Reshaping a minibinder against the thermosome

The target was a portion of the thermosome, the protein-folding chaperonin of Thermoplasma acidophilum. Its binding site spanned several helices and neighboring loops, with a mix of hydrophobic, polar and charged side chains.

Target sequence: MNGIIVDKEKVHPGMPDVVKDAKIALLDAPLEIKKPEFDTNLRIEDPSMIQKFLAQEENMLREMVDKIKSVGANVVITQKGIDDMAQHYLSRAGIYAVRRVKKSDMDKLAKATGASIVSTIDEISSSDLGTAERVEQVKVGEDYMTFVTGSKNHHHHHH

Starting 67-residue minibinder: SEVEKIKASLGLLIDIAAEALENSDPDDPDDRENLQYLFDRLKIVRSVFANNPAYKEYIEAIDKILQ

The two are predicted to dock like this:
Amino acid sequence: MNGIIVDKEKVHPGMPDVVKDAKIALLDAPLEIKKPEFDTNLRIEDPSMIQKFLAQEENMLREMVDKIKSVGANVVITQKGIDDMAQHYLSRAGIYAVRRVKKSDMDKLAKATGASIVSTIDEISSSDLGTAERVEQVKVGEDYMTFVTGSKNHHHHHH
Amino acid sequence: SEVEKIKASLGLLIDIAAEALENSDPDDPDDRENLQYLFDRLKIVRSVFANNPAYKEYIEAIDKILQ
């Protein structure tokens, strides 16, 4: 029973409980937008202005998720945070995601799955993705965790 | 249309905030920060649309979340 347990649960209940034939994006990058303070300098009395501001934030986070999906990922494991809006888009895309994974676990996952840890989401490619037979949420005592099994890094030939 | 775009953005914000409120761990700093961000957005939206009857159902939903 070979696998890696990560002490983090999927970030959104709408995400799959099990992902078979996992294509894993390992990120040292947040799925967050910069969050400027709302203050009196924003002229937010106009309904169309508030809508355009909200839409800009929606689009930025959706584009991050769309990039990850476009390279074939169905699992995202990040060292950083994931905004609730990004969690929404990941869930809608059928992507299993966990956040705030510690660096030691990220390094183990990279070695086991063959993923490259990506620090700039816009630069991700399909060759950066790791593989595993299964990624699933599991209950361990009273906690939910992520179990990654059947990773394939040892298929690389040494000749 | 402009009205449809406004309603779509408000609906998404409201849905995301309601899910976050239900699923957040009050002891998790990320969840607290995310909720505060969403609540600040809801308060601004409420103030902009409070007296417009076309958005009454959105105001009612926001008030339920902010209570």

Every structure and outcome here was computed, and no affinity was measured. Each mutant was built on the running best, initially the starting design, and all mutations were in the binder.

1. N34L/Y37H changed the binder's second helix, where N34 hydrogen-bonded to target K35 and touched D84, and Y37 lay against K35 and hydrogen-bonded to E57. For predicted binding, the pair was very harmful and was dropped. The mutant could not be placed reliably on the target, so lost polar contacts were only a possible cause.

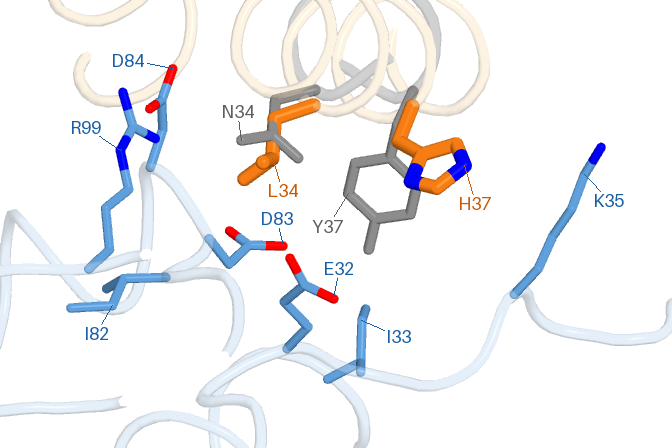
N34L/Y37H near target K35, D83 and D84, with old side chains in gray, new ones in orange and target residues in blue. Dashes in these pictures mark polar contacts in a single prediction; the text follows the consensus of the predictions, so the two can differ.

2. K5A/E19D altered the first helix, where K5 rested on target Q51 and E19 hydrogen-bonded to target H12. Predicted binding was sharply down against the running best, which stayed. Both side chains had become shorter, but without a trustworthy model of the complex, neither could be blamed.

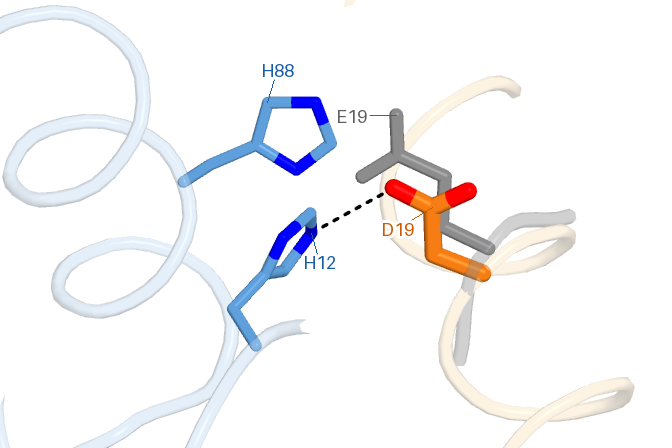
E19D with target H12 and H88.

3. N23R/F49L replaced an asparagine touching target P13 and a phenylalanine against target P47 and I50. Predicted binding improved greatly, and this became the running best. R23 kept P13 and added a salt bridge to target D84 and a hydrogen bond to Q87, while L49 retained only I50. Arginine's reach and charge plausibly suited this polar patch, though F49L may have contributed.

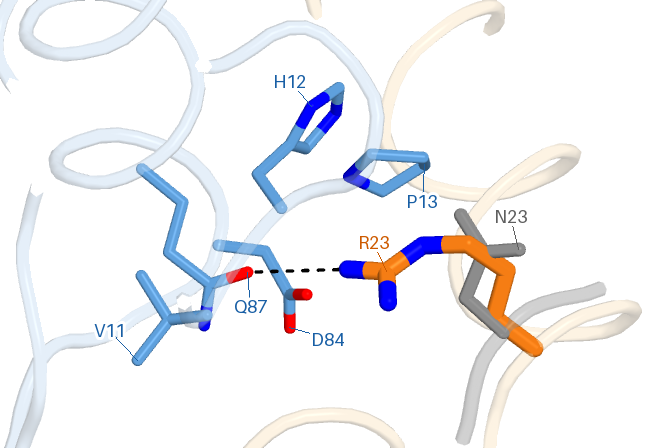
N23R among target P13, D84 and Q87.

4. E2L/Y37K changed a glutamate that only grazed target S48 and Q51, and a tyrosine lying against target K35 and E57. Set against the running best, this mutant was a stronger predicted binder, and both mutations were kept. L2 settled against target P47, S48 and Q51, and K37 formed a salt bridge with D83. Either the added packing or the charge pairing could have accounted for the gain.

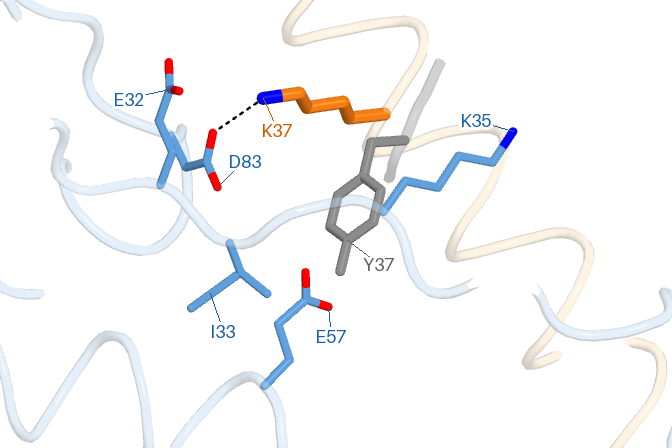
Y37K beside target K35, E57 and D83.

5. I6L/I16V modified two isoleucines in the first helix: I6 touched target P47, I50 and Q51, and I16 touched D84, M85 and H88. The mutant was predicted to bind better and became the running best. Both new residues kept the same partners, while binder K5 regained target Q51 and binder L12 regained E58. Subtly different shapes may have seated the helix more comfortably.

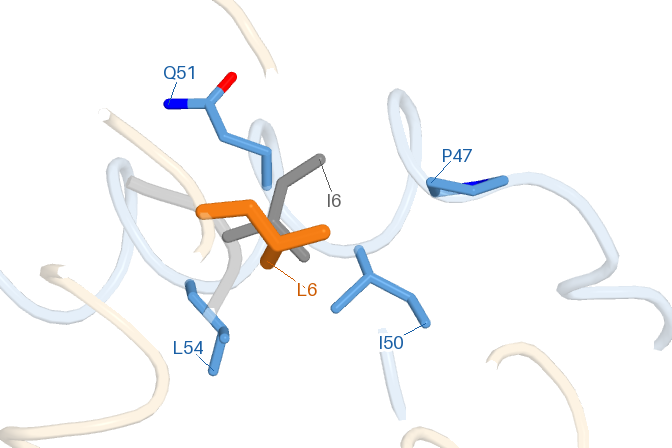
I6L against target P47, I50 and Q51.

6. E19I/A20H replaced the glutamate bonded to target H12 and an alanine that just brushed target D84. The pair hindered predicted binding and was discarded. I19 leaned on target P13 and H20 hydrogen-bonded to D84, but binder K37 lost its salt bridge to target D83. The bulkier histidine may have disturbed that acidic patch.

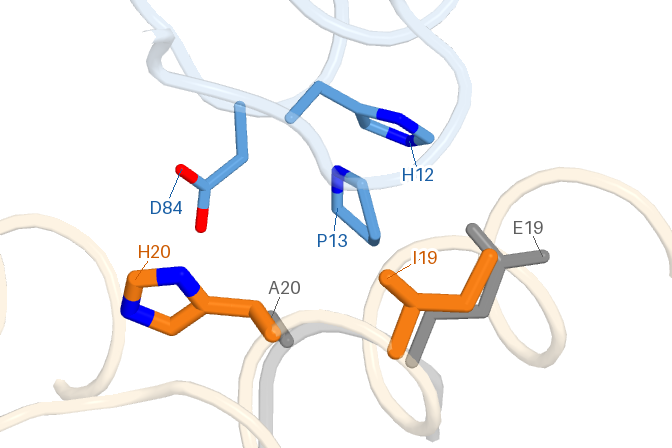
E19I/A20H near target H12, P13 and D84.

7. S9N/L13M changed a serine that touched target L54 and hydrogen-bonded to E58, and a leucine at the fringe of target L54 and M85. The pair was very harmful to predicted binding and was dropped. N9 bonded to target Q51 instead of E58, M13 scarcely reached L54, and binder K5, L6 and L12 each lost a contact. The first helix may have shifted, though the cause was unclear.

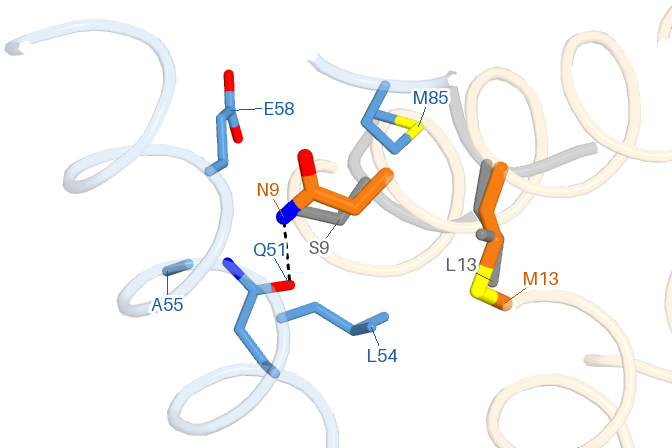
S9N/L13M with target Q51, L54, E58 and M85.

8. S9T/R23Y revisited that serine, along with the arginine engaging the target's V11 backbone, P13, D84 and Q87. Predicted binding was about flat, and the running best stayed. T9 also traded E58 for Q51, so that switch alone probably did not explain the previous mutant. Y23 lay against target H12 and P13 and hydrogen-bonded to D84 and Q87, suggesting that a large, neutral hydrogen-bond donor could stand in for arginine.

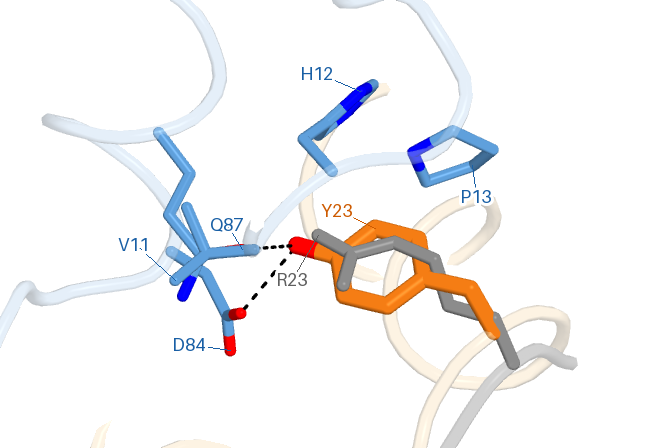
R23Y among target H12, P13, D84 and Q87.

9. V16L/R41K replaced the valine against target D84, M85 and H88, and the second-helix arginine that lay on target F38 and formed a salt bridge with E57. Predicted binding suffered, so neither was kept. L16 lost D84, and K41 held the salt bridge but lost F38. Leucine may have fitted less snugly, and lysine lacked arginine's flat end for resting on an aromatic ring.

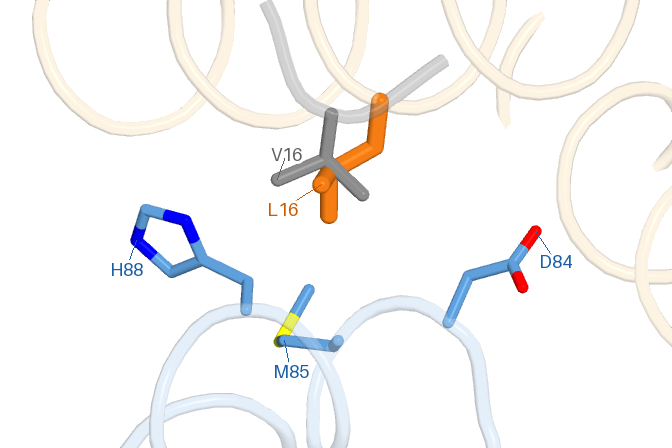
V16L with target D84, M85 and H88.

10. V16M/R41T changed the same two residues, anchored at target D84, M85 and H88 and at F38 and E57. This mutant was a much weaker predicted binder than the running best and was set aside. M16 touched only M85, while T41 met target F53 and lost both of arginine's partners. The steeper decline was consistent with further losses at both positions.

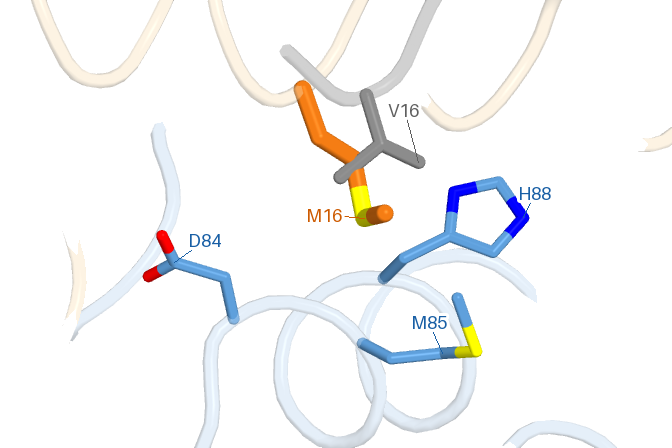
V16M with target D84, M85 and H88.

11. L12E/N34R replaced a leucine nestled among target E58, M85 and H88, and an asparagine then bonded to the target's I82 backbone. The mutant was predicted to be a far poorer binder and was discarded. E12 gained a salt bridge to target R62 and a hydrogen bond to H88, but left M85 and sat close to E58. R34 paired with target D84 but approached R99. Repulsion between like charges may have outweighed both new salt bridges.

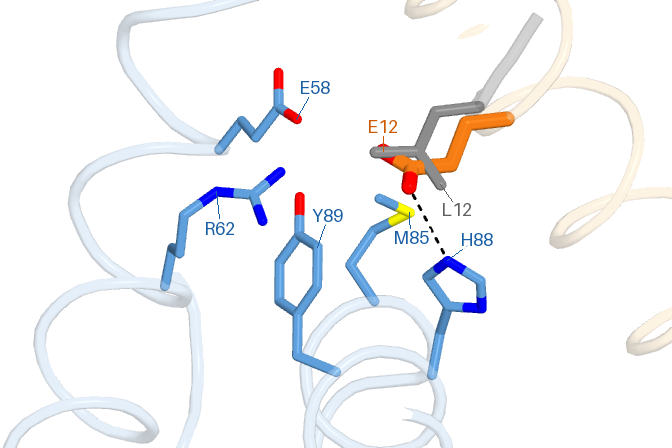
L12E among target E58, R62, M85 and H88.

12. L2V/E19A trimmed the leucine on target P47, S48 and Q51, and the glutamate bonded to target H12. The pair was roughly neutral for predicted binding and was not adopted. V2 kept only S48, and A19 made no lasting contact. The lost interactions therefore seemed dispensable, hinting that K37 had mattered more than L2 in mutant 4.

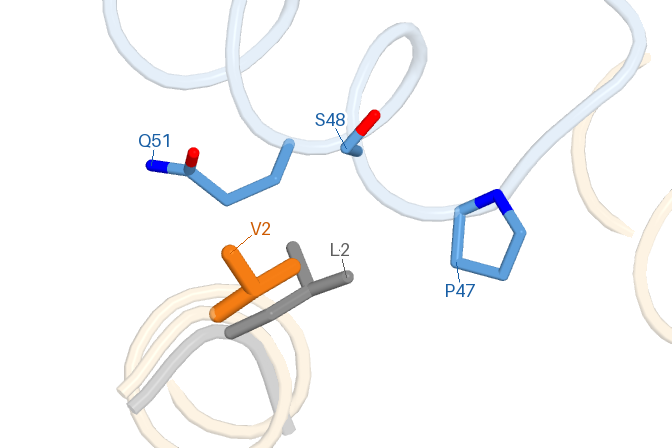
L2V near target P47, S48 and Q51.

13. L10Q/R41N changed a leucine that only skimmed target L54, and the arginine spanning target F38 and E57. For predicted binding, the pair was very harmful, and the running best stayed. No dependable binding arrangement emerged. Asparagine was probably too short to do arginine's job, though making position 10 polar might also have unsettled the binder's fold.

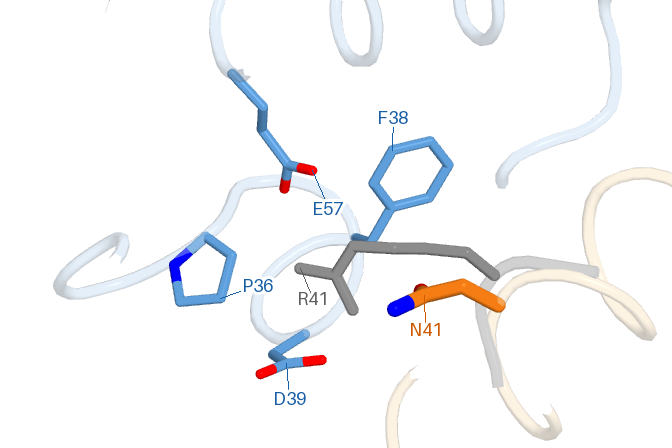
R41N laid onto the earlier design's pose, near target F38 and E57.

14. D30N/V48N replaced an aspartate salt-bridged to target R100 and a valine against target E45, D46, P47 and I50. Predicted binding was down, and neither was kept. N30 reduced the salt bridge to a hydrogen bond. N48 bonded to the target's I44 backbone and touched I44 and I50, but lost its other partners. Weaker charge pairing or a polar group on this hydrophobic patch could have been responsible.

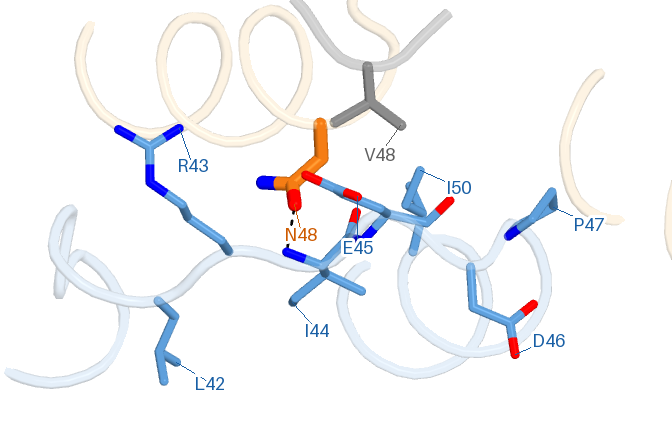
V48N beside target I44, E45, P47 and I50.

15. K5E/R41Y changed the lysine resting on target Q51 and the arginine at target F38 and E57. Predicted binding suffered badly, and the mutant was dropped. E5 hardly reached Q51, while Y41 touched target I33 and E57 without a salt bridge or the F38 contact. Bulk apparently could not replace arginine, although K5E shared the suspicion.

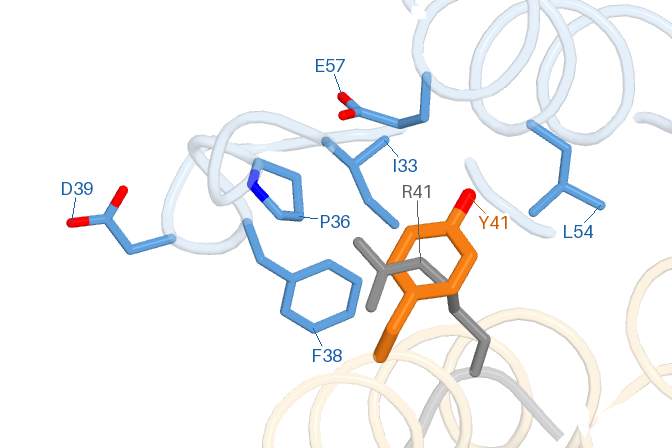
R41Y near target I33, F38 and E57.

16. R23D/K37E reversed two charges: R23 engaged target V11, P13, D84 and Q87, and K37 paired with target D83. Against the running best, this was a far weaker predicted binder and was discarded. D23 kept only P13, and E37 found target K35 but sat close to D83. Acidic side chains probably suited neither position facing the target's two aspartates.

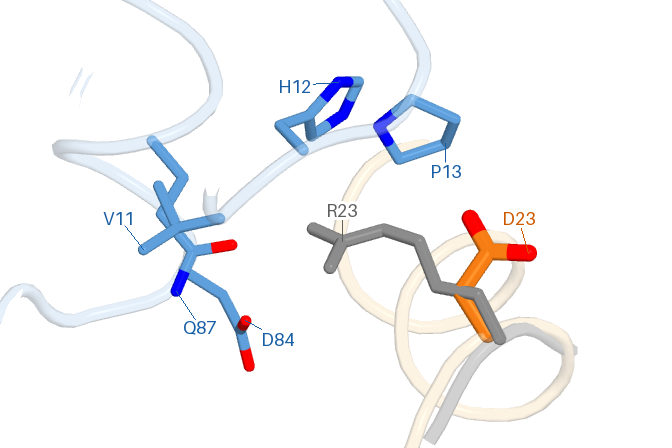
R23D with target P13, D84 and Q87.

The best design overall was mutant 5, carrying E2L/I6L/I16V/N23R/Y37K/F49L. It had a confidently modelled interface and was predicted to bind far better than the start.

Final sequence: SLVEKLKASLGLLIDVAAEALERSDPDDPDDRENLQKLFDRLKIVRSVLANNPAYKEYIEAIDKILQ

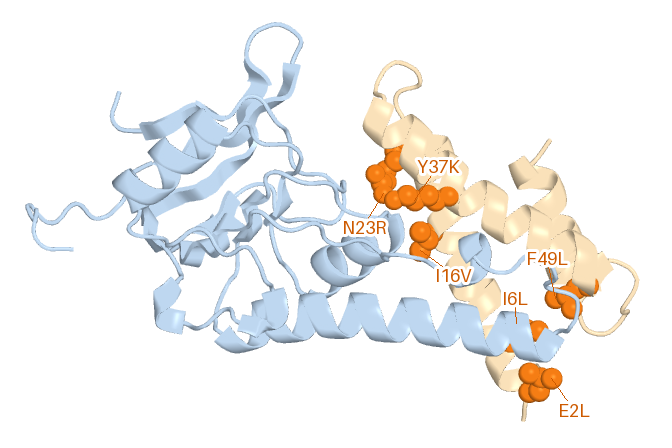
The final complex, with the target in pale blue, the binder in pale orange and side chains that differ from the start as orange spheres.

Because mutations came in pairs, the lessons for individual positions remained inferences. The predictions favored hydrophobic binder residues at two patches: L6 and V48 against target P47 and I50, and L12 and a compact V16 against target M85 and H88. Between the patches, a small S9 or T9 fitted beside target L54. Binder positions 2 and 19 tolerated smaller side chains.

Around that packing, the predictions favored matched charges. Binder R41 spanned target F38 and E57, and every mutant replacing it fared worse. Position 23 suited a long hydrogen-bond donor, arginine or tyrosine, reaching target D84 and Q87, and position 37 suited lysine facing D83. Binder D28, D30 and D31 complemented target R99 and R100. The changes to avoid, by these predictions, were acids at binder positions 12, 23 and 37, arginine at 34, longer side chains at 16, and polar residues in the hydrophobic patches.